# Nanobody replacements against a Planctomycetaceae heme biosynthesis enzyme

The target was an enzyme of heme biosynthesis from Planctomycetaceae, or possibly one domain of it. Its site was mostly helical, with aromatic and aliphatic side chains among charged ones.

Target sequence: MSRLEKLKQMLQETPQDSFLRYALALELVKAGETTSGLEALDSLIADDPDYVAAYFQKAQVLAEDEQTVLAREACQAGIVAAKRVGDAHAAGEMTAFLETLED

Starting nanobody: DVQLVESGGGLVQPGGSLRLSCAASGFTSSLPVMGWFRQAPGKEREFIGAILLLVDLTFYAVSEWGRFTISRDNSKNTLYLQMNSLRPEDTAVYYCAAARRPDSMQRGTNVYWGQGTLVTVSS

The two are predicted to dock like this:
């Protein structure tokens, strides 16, 4: 059974588990299903807007796909989310990443 | 019962590296996720990262991006945390953790904890 199949099976038991949804999104991207992976990250963010790692991962995937404008937007949203939950270290890391995406 | 025993802590110079180990016993093979946390003096316990055991897939806190690596030895039921480019602010007690629910791991709720191992980063 593939990693994707195992993750989907685990999600059948706990469909709202944000960590498993995040894991599935990352595995979709690794498998080359980037559009599906980004859609999964967007759905996760919609349901759990405080899930800071999803924004950062979305920004990284978009940047690697050369969608720099969207990558910057995702990263900026992630900084806002990190500050909202009081995670200064995450906000700092994403700020540094955002600076690598300028121009 | 689940037992987690950390080791490998100690004194290390800034810029150095250290590998922590967590020996797991009991019913840990029935738990889907293991991970690492740390607690610096006077601070709340912080999530570092986790591994989903059934799929051997690792995840890290945004704050730890790029410096830390989680791995395991499948034959010894042992979890590792490789820490590189260590800084004085990495000084903390490091805890191994296991959970029945993956999202509980990230939040640090309903988690089985080890005893902790102290890492001091100082010249």
């Amino acid at each position: 059974m593939s990693r994707l199949e195992k993750l989907k099976q685990m999600l059948q038991e706990t469909p709202q588990d944000s960590f498993l949804r995040y894991a599935l999104a990352l595995e979709l991207v690794k498998a080359g299903e980037t559009t599906s992976g980004l859609e999964a990250l967007d759905s996760l963010i919609a349901d759990d807007p405080d899930y800071v790692a999803a924004y950062f991962q979305k920004a990284q995937v978009l940047a690697e796909d050369e969608q720099t404008v969207l990558a910057r937007e995702a990263c900026q949203a992630g900084i806002v989310a990190a500050k909202r939950v009081g995670d200064a270290h995450a906000a700092g890391e994403m700020t540094a990443f955002l600076e690598t995406l300028e121009d | 019962d689940v037992q987690l025993v950390e080791s490998g802590g100690g004194l290390v110079q800034p810029g150095g590296s250290l590998r922590l180990s967590c020996a797991a016993s009991g019913f840990t093979s029935s738990l889907p996720v293991m991970g690492w946390f740390r607690q610096a003096p006077g601070k709340e316990r912080e999530f570092i990262g986790a591994i989903l055991l059934l799929v051997d897939l690792t995840f890290y806190a945004v704050s730890e991006w790029g410096r830390f690596t989680i791995s395991r030895d499948n034959s010894k039921n042992t979890l590792y945390l490789q820490m590189n480019s260590l800084r004085p602010e990495d000084t903390a007690v490091y805890y191994c953790a296991a959970a029945r629910r993956p999202d509980s791991m990230q939040r640090g709720t309903n988690v089985y904890w080890g005893q902790g191992t102290l890492v001091t980063v100082s010249s």

All structures and binding effects described here were computed, not measured. Residues are numbered sequentially along each chain, not by an antibody scheme.

At the start, the binder's CDR2 covered target residues including R3, M10, F19 and A23, while CDR3 met target D17, F19, D48 and Y51. Framework residues V62, S63 and W65 extended the interface. Each round modified the best design so far, called the parent.

## Round 1: P102I + Q106W

Once P102I + Q106W was made, the binder was predicted to grip the target far more loosely than the parent did. In CDR3, P102 had rested against target D17, F19 and L20, while Q106 had touched F19 and hydrogen-bonded to target Y51. The variant could not be placed reliably, so its contacts were unknown. Bulkier side chains may have crowded this patch.

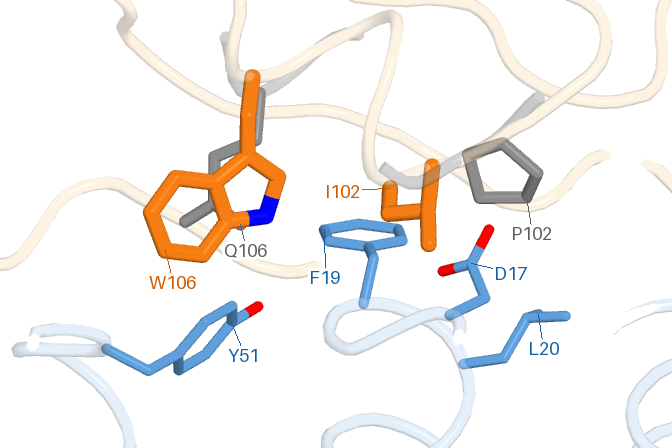
P102I + Q106W laid onto the parent's pose, with old side chains in gray, new ones in orange and target D17, F19, L20 and Y51 in blue. Dashes in these pictures mark polar contacts in a single prediction; the text counts only contacts that most of the models share.

## Round 2: L52M + Q106L

After L52M + Q106L, the binder was expected to bind much more loosely. L52 in CDR2 had sat against target F19 and L20, and leucine at binder position 106 could not reproduce glutamine's hydrogen bond to target Y51. No dependable model of the complex emerged to show which replacement mattered. The starting design remained the parent.

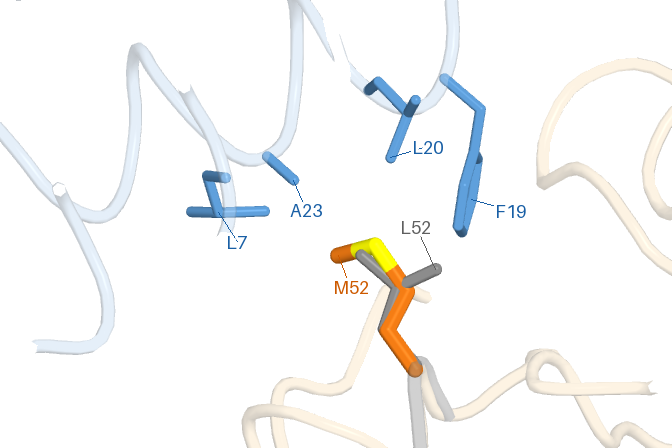
L52M laid onto the parent's pose, near target L7, F19, L20 and A23.

## Round 3: L57W + F59S

Predicted affinity for the L57W + F59S variant went up sharply. In CDR2, L57 had reached only target R3, while F59 had covered target F19, Y22, A23 and L26. The new W57 took over that whole surface and added a hydrogen bond to target E27, and S59 kept only F19.

Tryptophan offers a broad nonpolar face and an NH donor, a good match for a hydrophobic patch bordered by glutamate. The small serine plausibly made room for it, although neither replacement was tested alone. Both were carried forward.

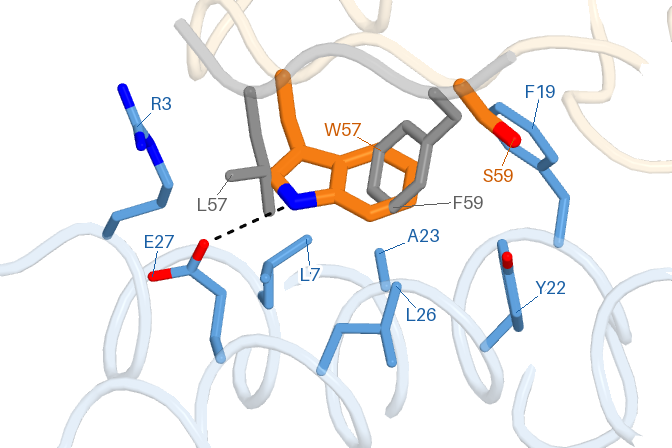
L57W + F59S with target R3, L7, F19, Y22, A23, L26 and E27.

## Round 4: P32L + Q106P

With P32L + Q106P, modelled binding went up. P32 in CDR1 had made no consistent contact, and L32 just grazed target M10. In CDR3, P106 gave up the hydrogen bond to target Y51 and leaned on target F19 instead, while binder W65 lost contact with target F56 and Q57. Proline sits well against aromatic rings and may also have steadied the loop. The pair joined the parent.

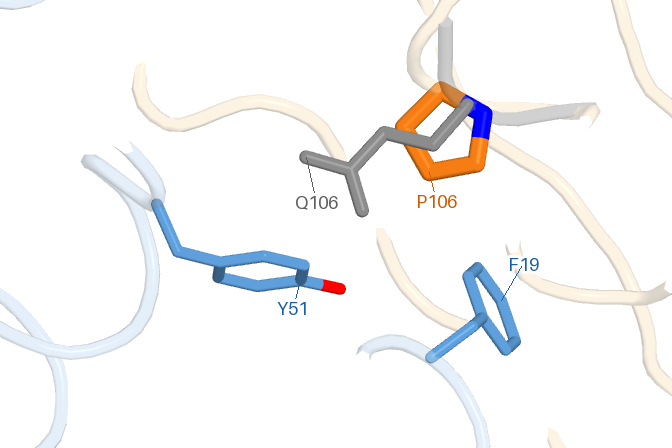
Q106P beside target F19 and Y51.

## Round 5: L52M + R101T

Against the target, L52M + R101T made for a much worse predicted binder. M52 met target F19 and L20 as leucine had, and T101 in CDR3 skimmed target D17 as arginine had. Binder V55 stopped packing against target R3, but so small a change hardly explained the drop. The parent was kept.

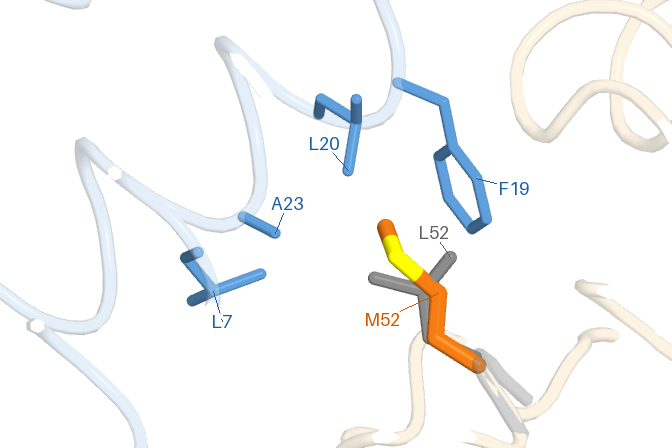
L52M among target L7, F19, L20 and A23.

## Round 6: L54Y + W57Y

Computed affinity after L54Y + W57Y stood about level with that of the parent. In CDR2, L54 had lain against target M10, whereas Y54 only brushed target K6. Y57 held target R3, F19, A23 and E27 but lost Y22, L26 and the E27 hydrogen bond.

Binder V55 gained target L7, and the backbone hydrogen bond to target R3 passed from V55 to its neighbour D56. These adjustments may have offset the smaller ring's reduced reach. Neither replacement was retained.

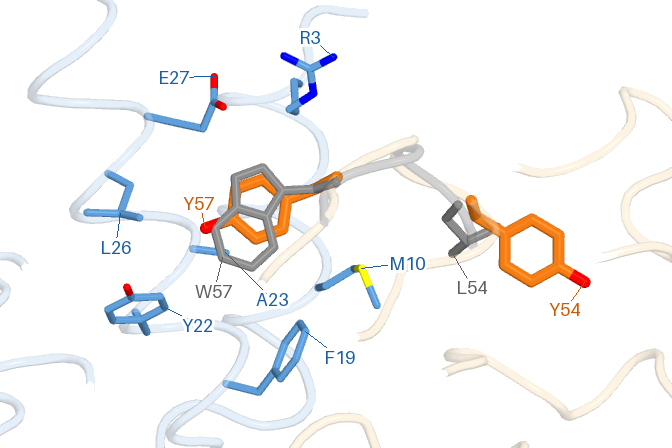
L54Y + W57Y with target residues including M10, F19, Y22 and E27.

## Round 7: V55A + D56S

Once V55A + D56S was made in CDR2, the modelled grip was looser than the parent's. A55 kept the backbone hydrogen bond to target R3 but traded valine's packing against R3 and K6 for target L7. S56 formed a backbone hydrogen bond to R3, which D56 had only grazed. Less nonpolar bulk, or the loss of a negative charge near two basic target residues, may have outweighed that gain. The pair was dropped.

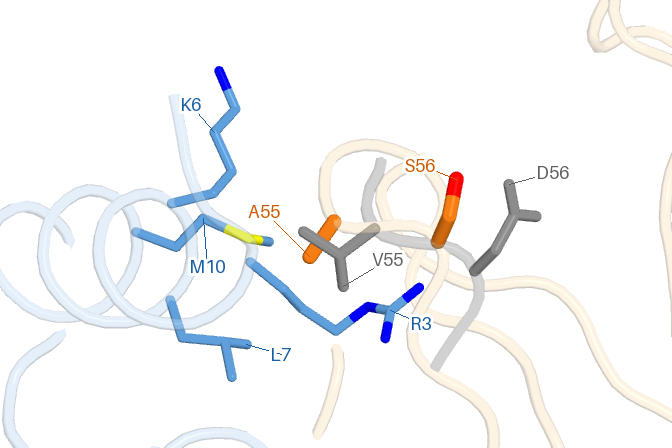
V55A + D56S beside target R3, K6, L7 and M10.

## Round 8: R101Y + P102I

After R101Y + P102I, the binder was predicted to bind far more loosely. In CDR3, R101 had only skimmed target D17, whereas P102 had nestled against target D17, F19 and L20. The variant's placement was too uncertain to assign contacts, and it was set aside. P102I was shared with round 1, which suggested, without isolating it, that proline's shape or rigidity mattered.

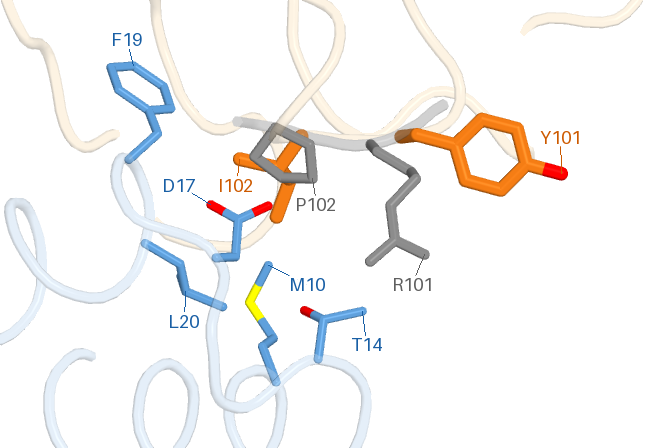
R101Y + P102I with target M10, T14, D17, F19 and L20.

## Round 9: D56W + R107L

Predicted affinity for the D56W + R107L variant fell steeply. Binder D56 had been in marginal contact with target R3, and R107 in CDR3 had formed a salt bridge with target D48. Both replacements exchanged a charge for a hydrophobic group, but without a trustworthy pose the cause stayed open. The parent was unchanged.

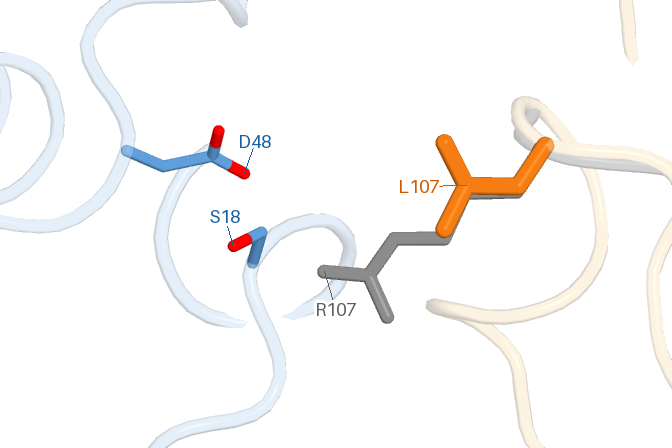
R107L laid onto the parent's pose, near target S18 and D48.

## Round 10: A50Y + S59F

With A50Y + S59F, computed binding went down a long way. Both small CDR2 residues had touched target F19, and no reliable arrangement was found for their aromatic successors. With binder W57 already against F19, two more rings may have overfilled the space. Neither was kept.

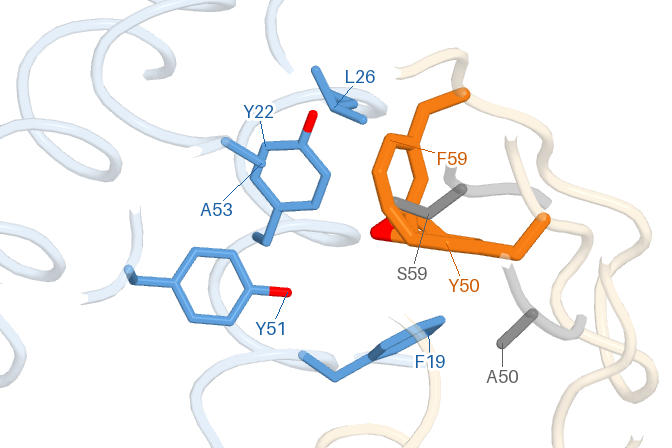
A50Y + S59F with target F19, Y22, L26, Y51 and A53.

## Round 11: L52I + R107L

L52I + R107L made for a worse binder in the predictions. I52 retained target F19 and L20 and also reached M10, while L107 lost the salt bridge to target D48 and found no lasting contact. The cost could have come from isoleucine's branching close to the backbone, from the missing positive charge, or from both. The parent stayed.

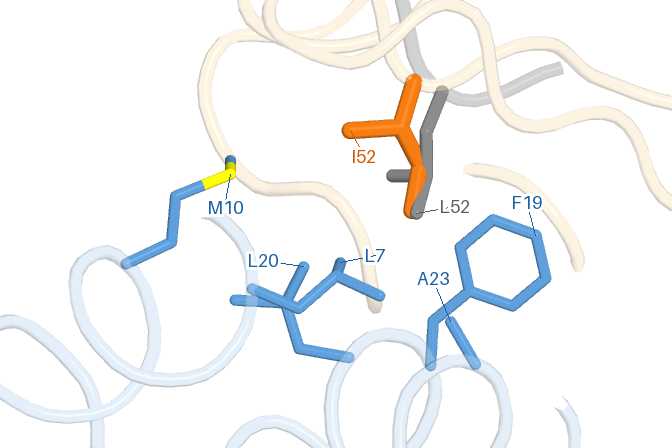
L52I among target L7, M10, F19, L20 and A23.

## Round 12: L54R + R107K

Predicted affinity after L54R + R107K stood above that of the parent. R54 left target M10 and only brushed K6, K107 did not maintain the salt bridge to target D48, and binder W57 lost target R3.

The gains lay elsewhere: binder L32 settled onto target M10, V55 reached target L7, and the D56 backbone hydrogen-bonded to target R3. The benefit may therefore have been indirect, through better seating of CDR1 and CDR2, and the salt bridge appeared dispensable. Both replacements were carried forward.

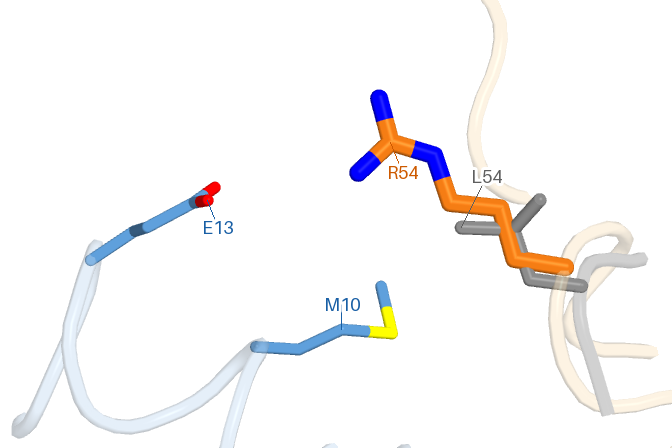
L54R near target M10 and E13.

## Round 13: W57I + P106L

Once W57I + P106L was made, the binder was expected to hold the target more loosely than the parent did. I57 touched target L7, A23 and E27 but gave up F19, Y22, L26 and the E27 hydrogen bond. L106 kept target F19 and added Y51, while binder S59 and V62 picked up target Y22 and V52, respectively. These additions apparently did not make up for losing the broad indole, the rigid proline or both. The variant was discarded.

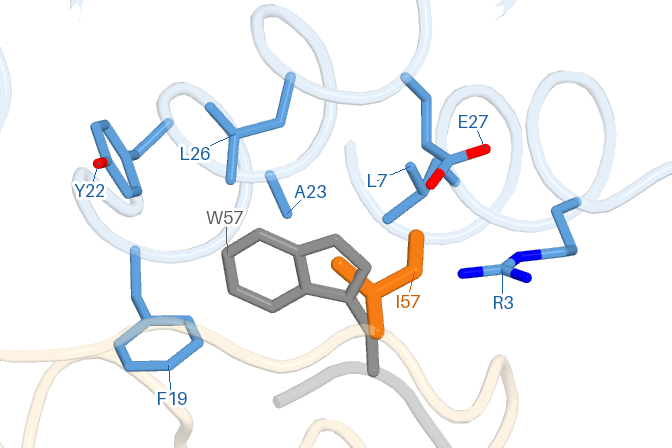
W57I with target R3, L7, F19, Y22, A23, L26 and E27.

## Round 14: L32G + L52Y

After L32G + L52Y, modelled binding was far looser. Binder L32 had rested on target M10, and L52 on target F19 and L20. The new complex could not be modelled with confidence. Glycine removed a nonpolar side chain and tyrosine may have been too large for its spot, but their effects could not be separated. The parent was retained.

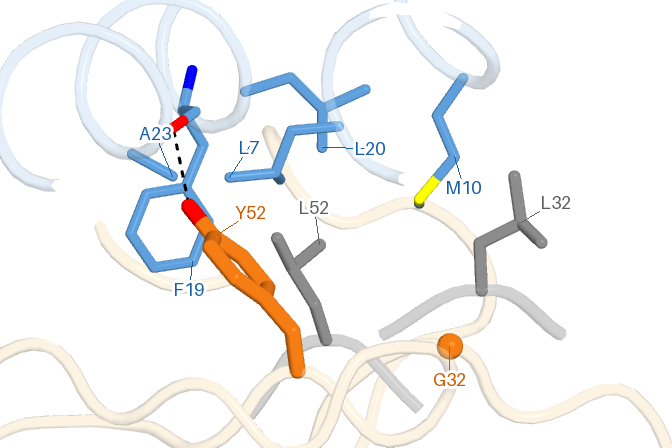
L32G + L52Y near target L7, M10, F19, L20 and A23.

## Round 15: R54S + S59Y

Predicted affinity for the R54S + S59Y variant dropped greatly. S54 lightly touched target K6 and M10, and Y59 extended beyond target F19 to Y22 and A53. Binder W57 regained target R3, but V55 lost target L7 and D56 lost its backbone hydrogen bond to R3. A large ring beside W57 may have shifted CDR2, although the loss of R54 could also have contributed. The pair was not adopted.

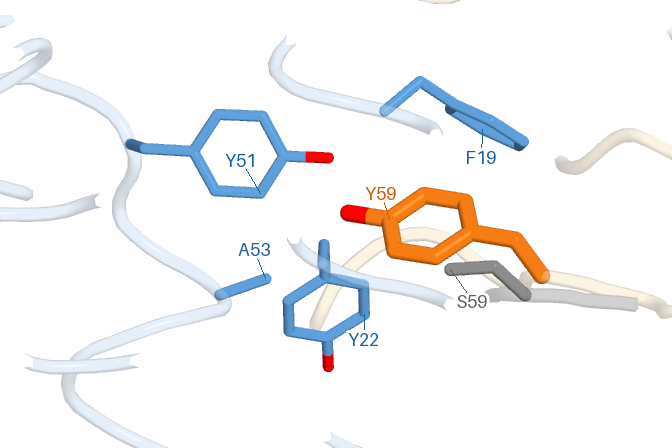
S59Y beside target F19, Y22, Y51 and A53.

## Round 16: W57M + S59F

With W57M + S59F, computed binding roughly stayed put. M57 lay against target R3, L7 and A23, without the E27 hydrogen bond, while F59 reclaimed the target patch of F19, Y22, A23 and L26. Binder E64 also came near the like-charged target E93. The result suggested that either position could supply the ring for this patch. The parent was kept.

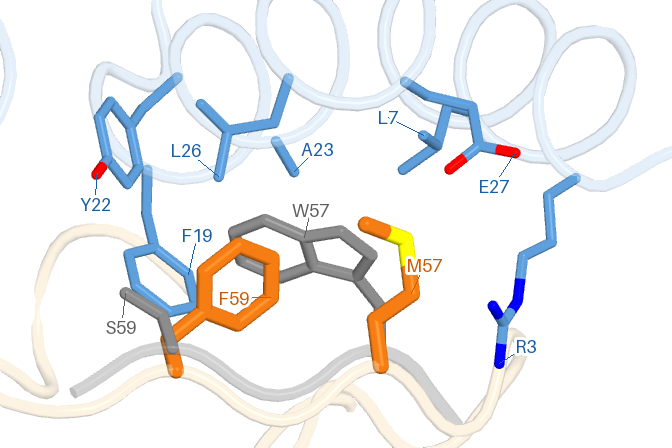
W57M + S59F with target R3, L7, F19, Y22, A23, L26 and E27.

## Round 17: L52Q + V55A

Against the target, L52Q + V55A made for a far worse predicted binder. L52 had covered target F19 and L20, and V55 had packed against target R3 and L7 while hydrogen-bonding to R3 through its backbone. No convincing pose was obtained. A polar amide on a hydrophobic surface, along with a shorter side chain at 55, plausibly undermined CDR2 packing. Neither replacement was kept.

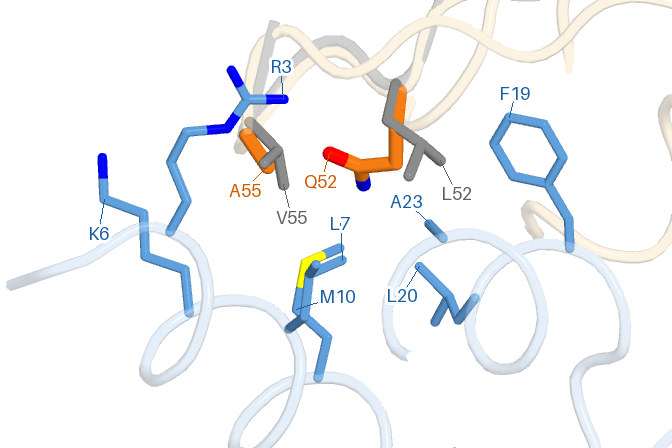
L52Q + V55A with target residues including R3, L7, F19 and L20.

## Final design: P32L + L54R + L57W + F59S + Q106P + R107K

The best design came from round 12 and included the replacements of rounds 3 and 4. It was predicted to bind far better than the start, with a confidently modelled interface.

Final sequence: DVQLVESGGGLVQPGGSLRLSCAASGFTSSLLVMGWFRQAPGKEREFIGAILLRVDWTSYAVSEWGRFTISRDNSKNTLYLQMNSLRPEDTAVYYCAAARRPDSMPKGTNVYWGQGTLVTVSS

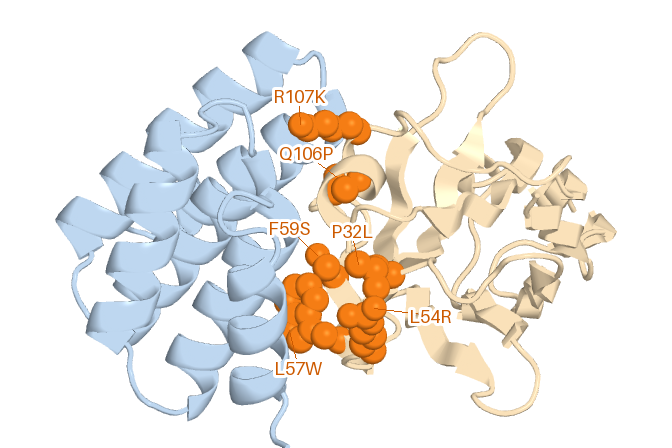
The whole final complex, with the target in pale blue, the binder in pale orange and side chains that differ from the start as orange spheres.

## What the predictions favored

The predictions favored a binder that surrounded target F19 with L52, W57, S59, P102 and P106. The neighbouring target patch of Y22, A23 and L26 suited one aromatic ring. W57 beside a small S59 supplied it and hydrogen-bonded to target E27, though variants with Y57, or with M57 and F59, fared similarly.

Around this core, they favored nonpolar L32 and V55 against target M10 and L7, and CDR2 backbone hydrogen bonds to target R3. The backbone of binder D103 held target D17, while framework V62 and S63 covered target A53, F56, H89, A90 and E93. Basic side chains at binder positions 54 and 107 did well together despite little direct contact.

Since all replacements came in pairs, the things to avoid were inferences: replacing binder L52 or P102, shrinking V55 to alanine, putting leucine at 107, and adding large rings at 50 or 59 while W57 was present.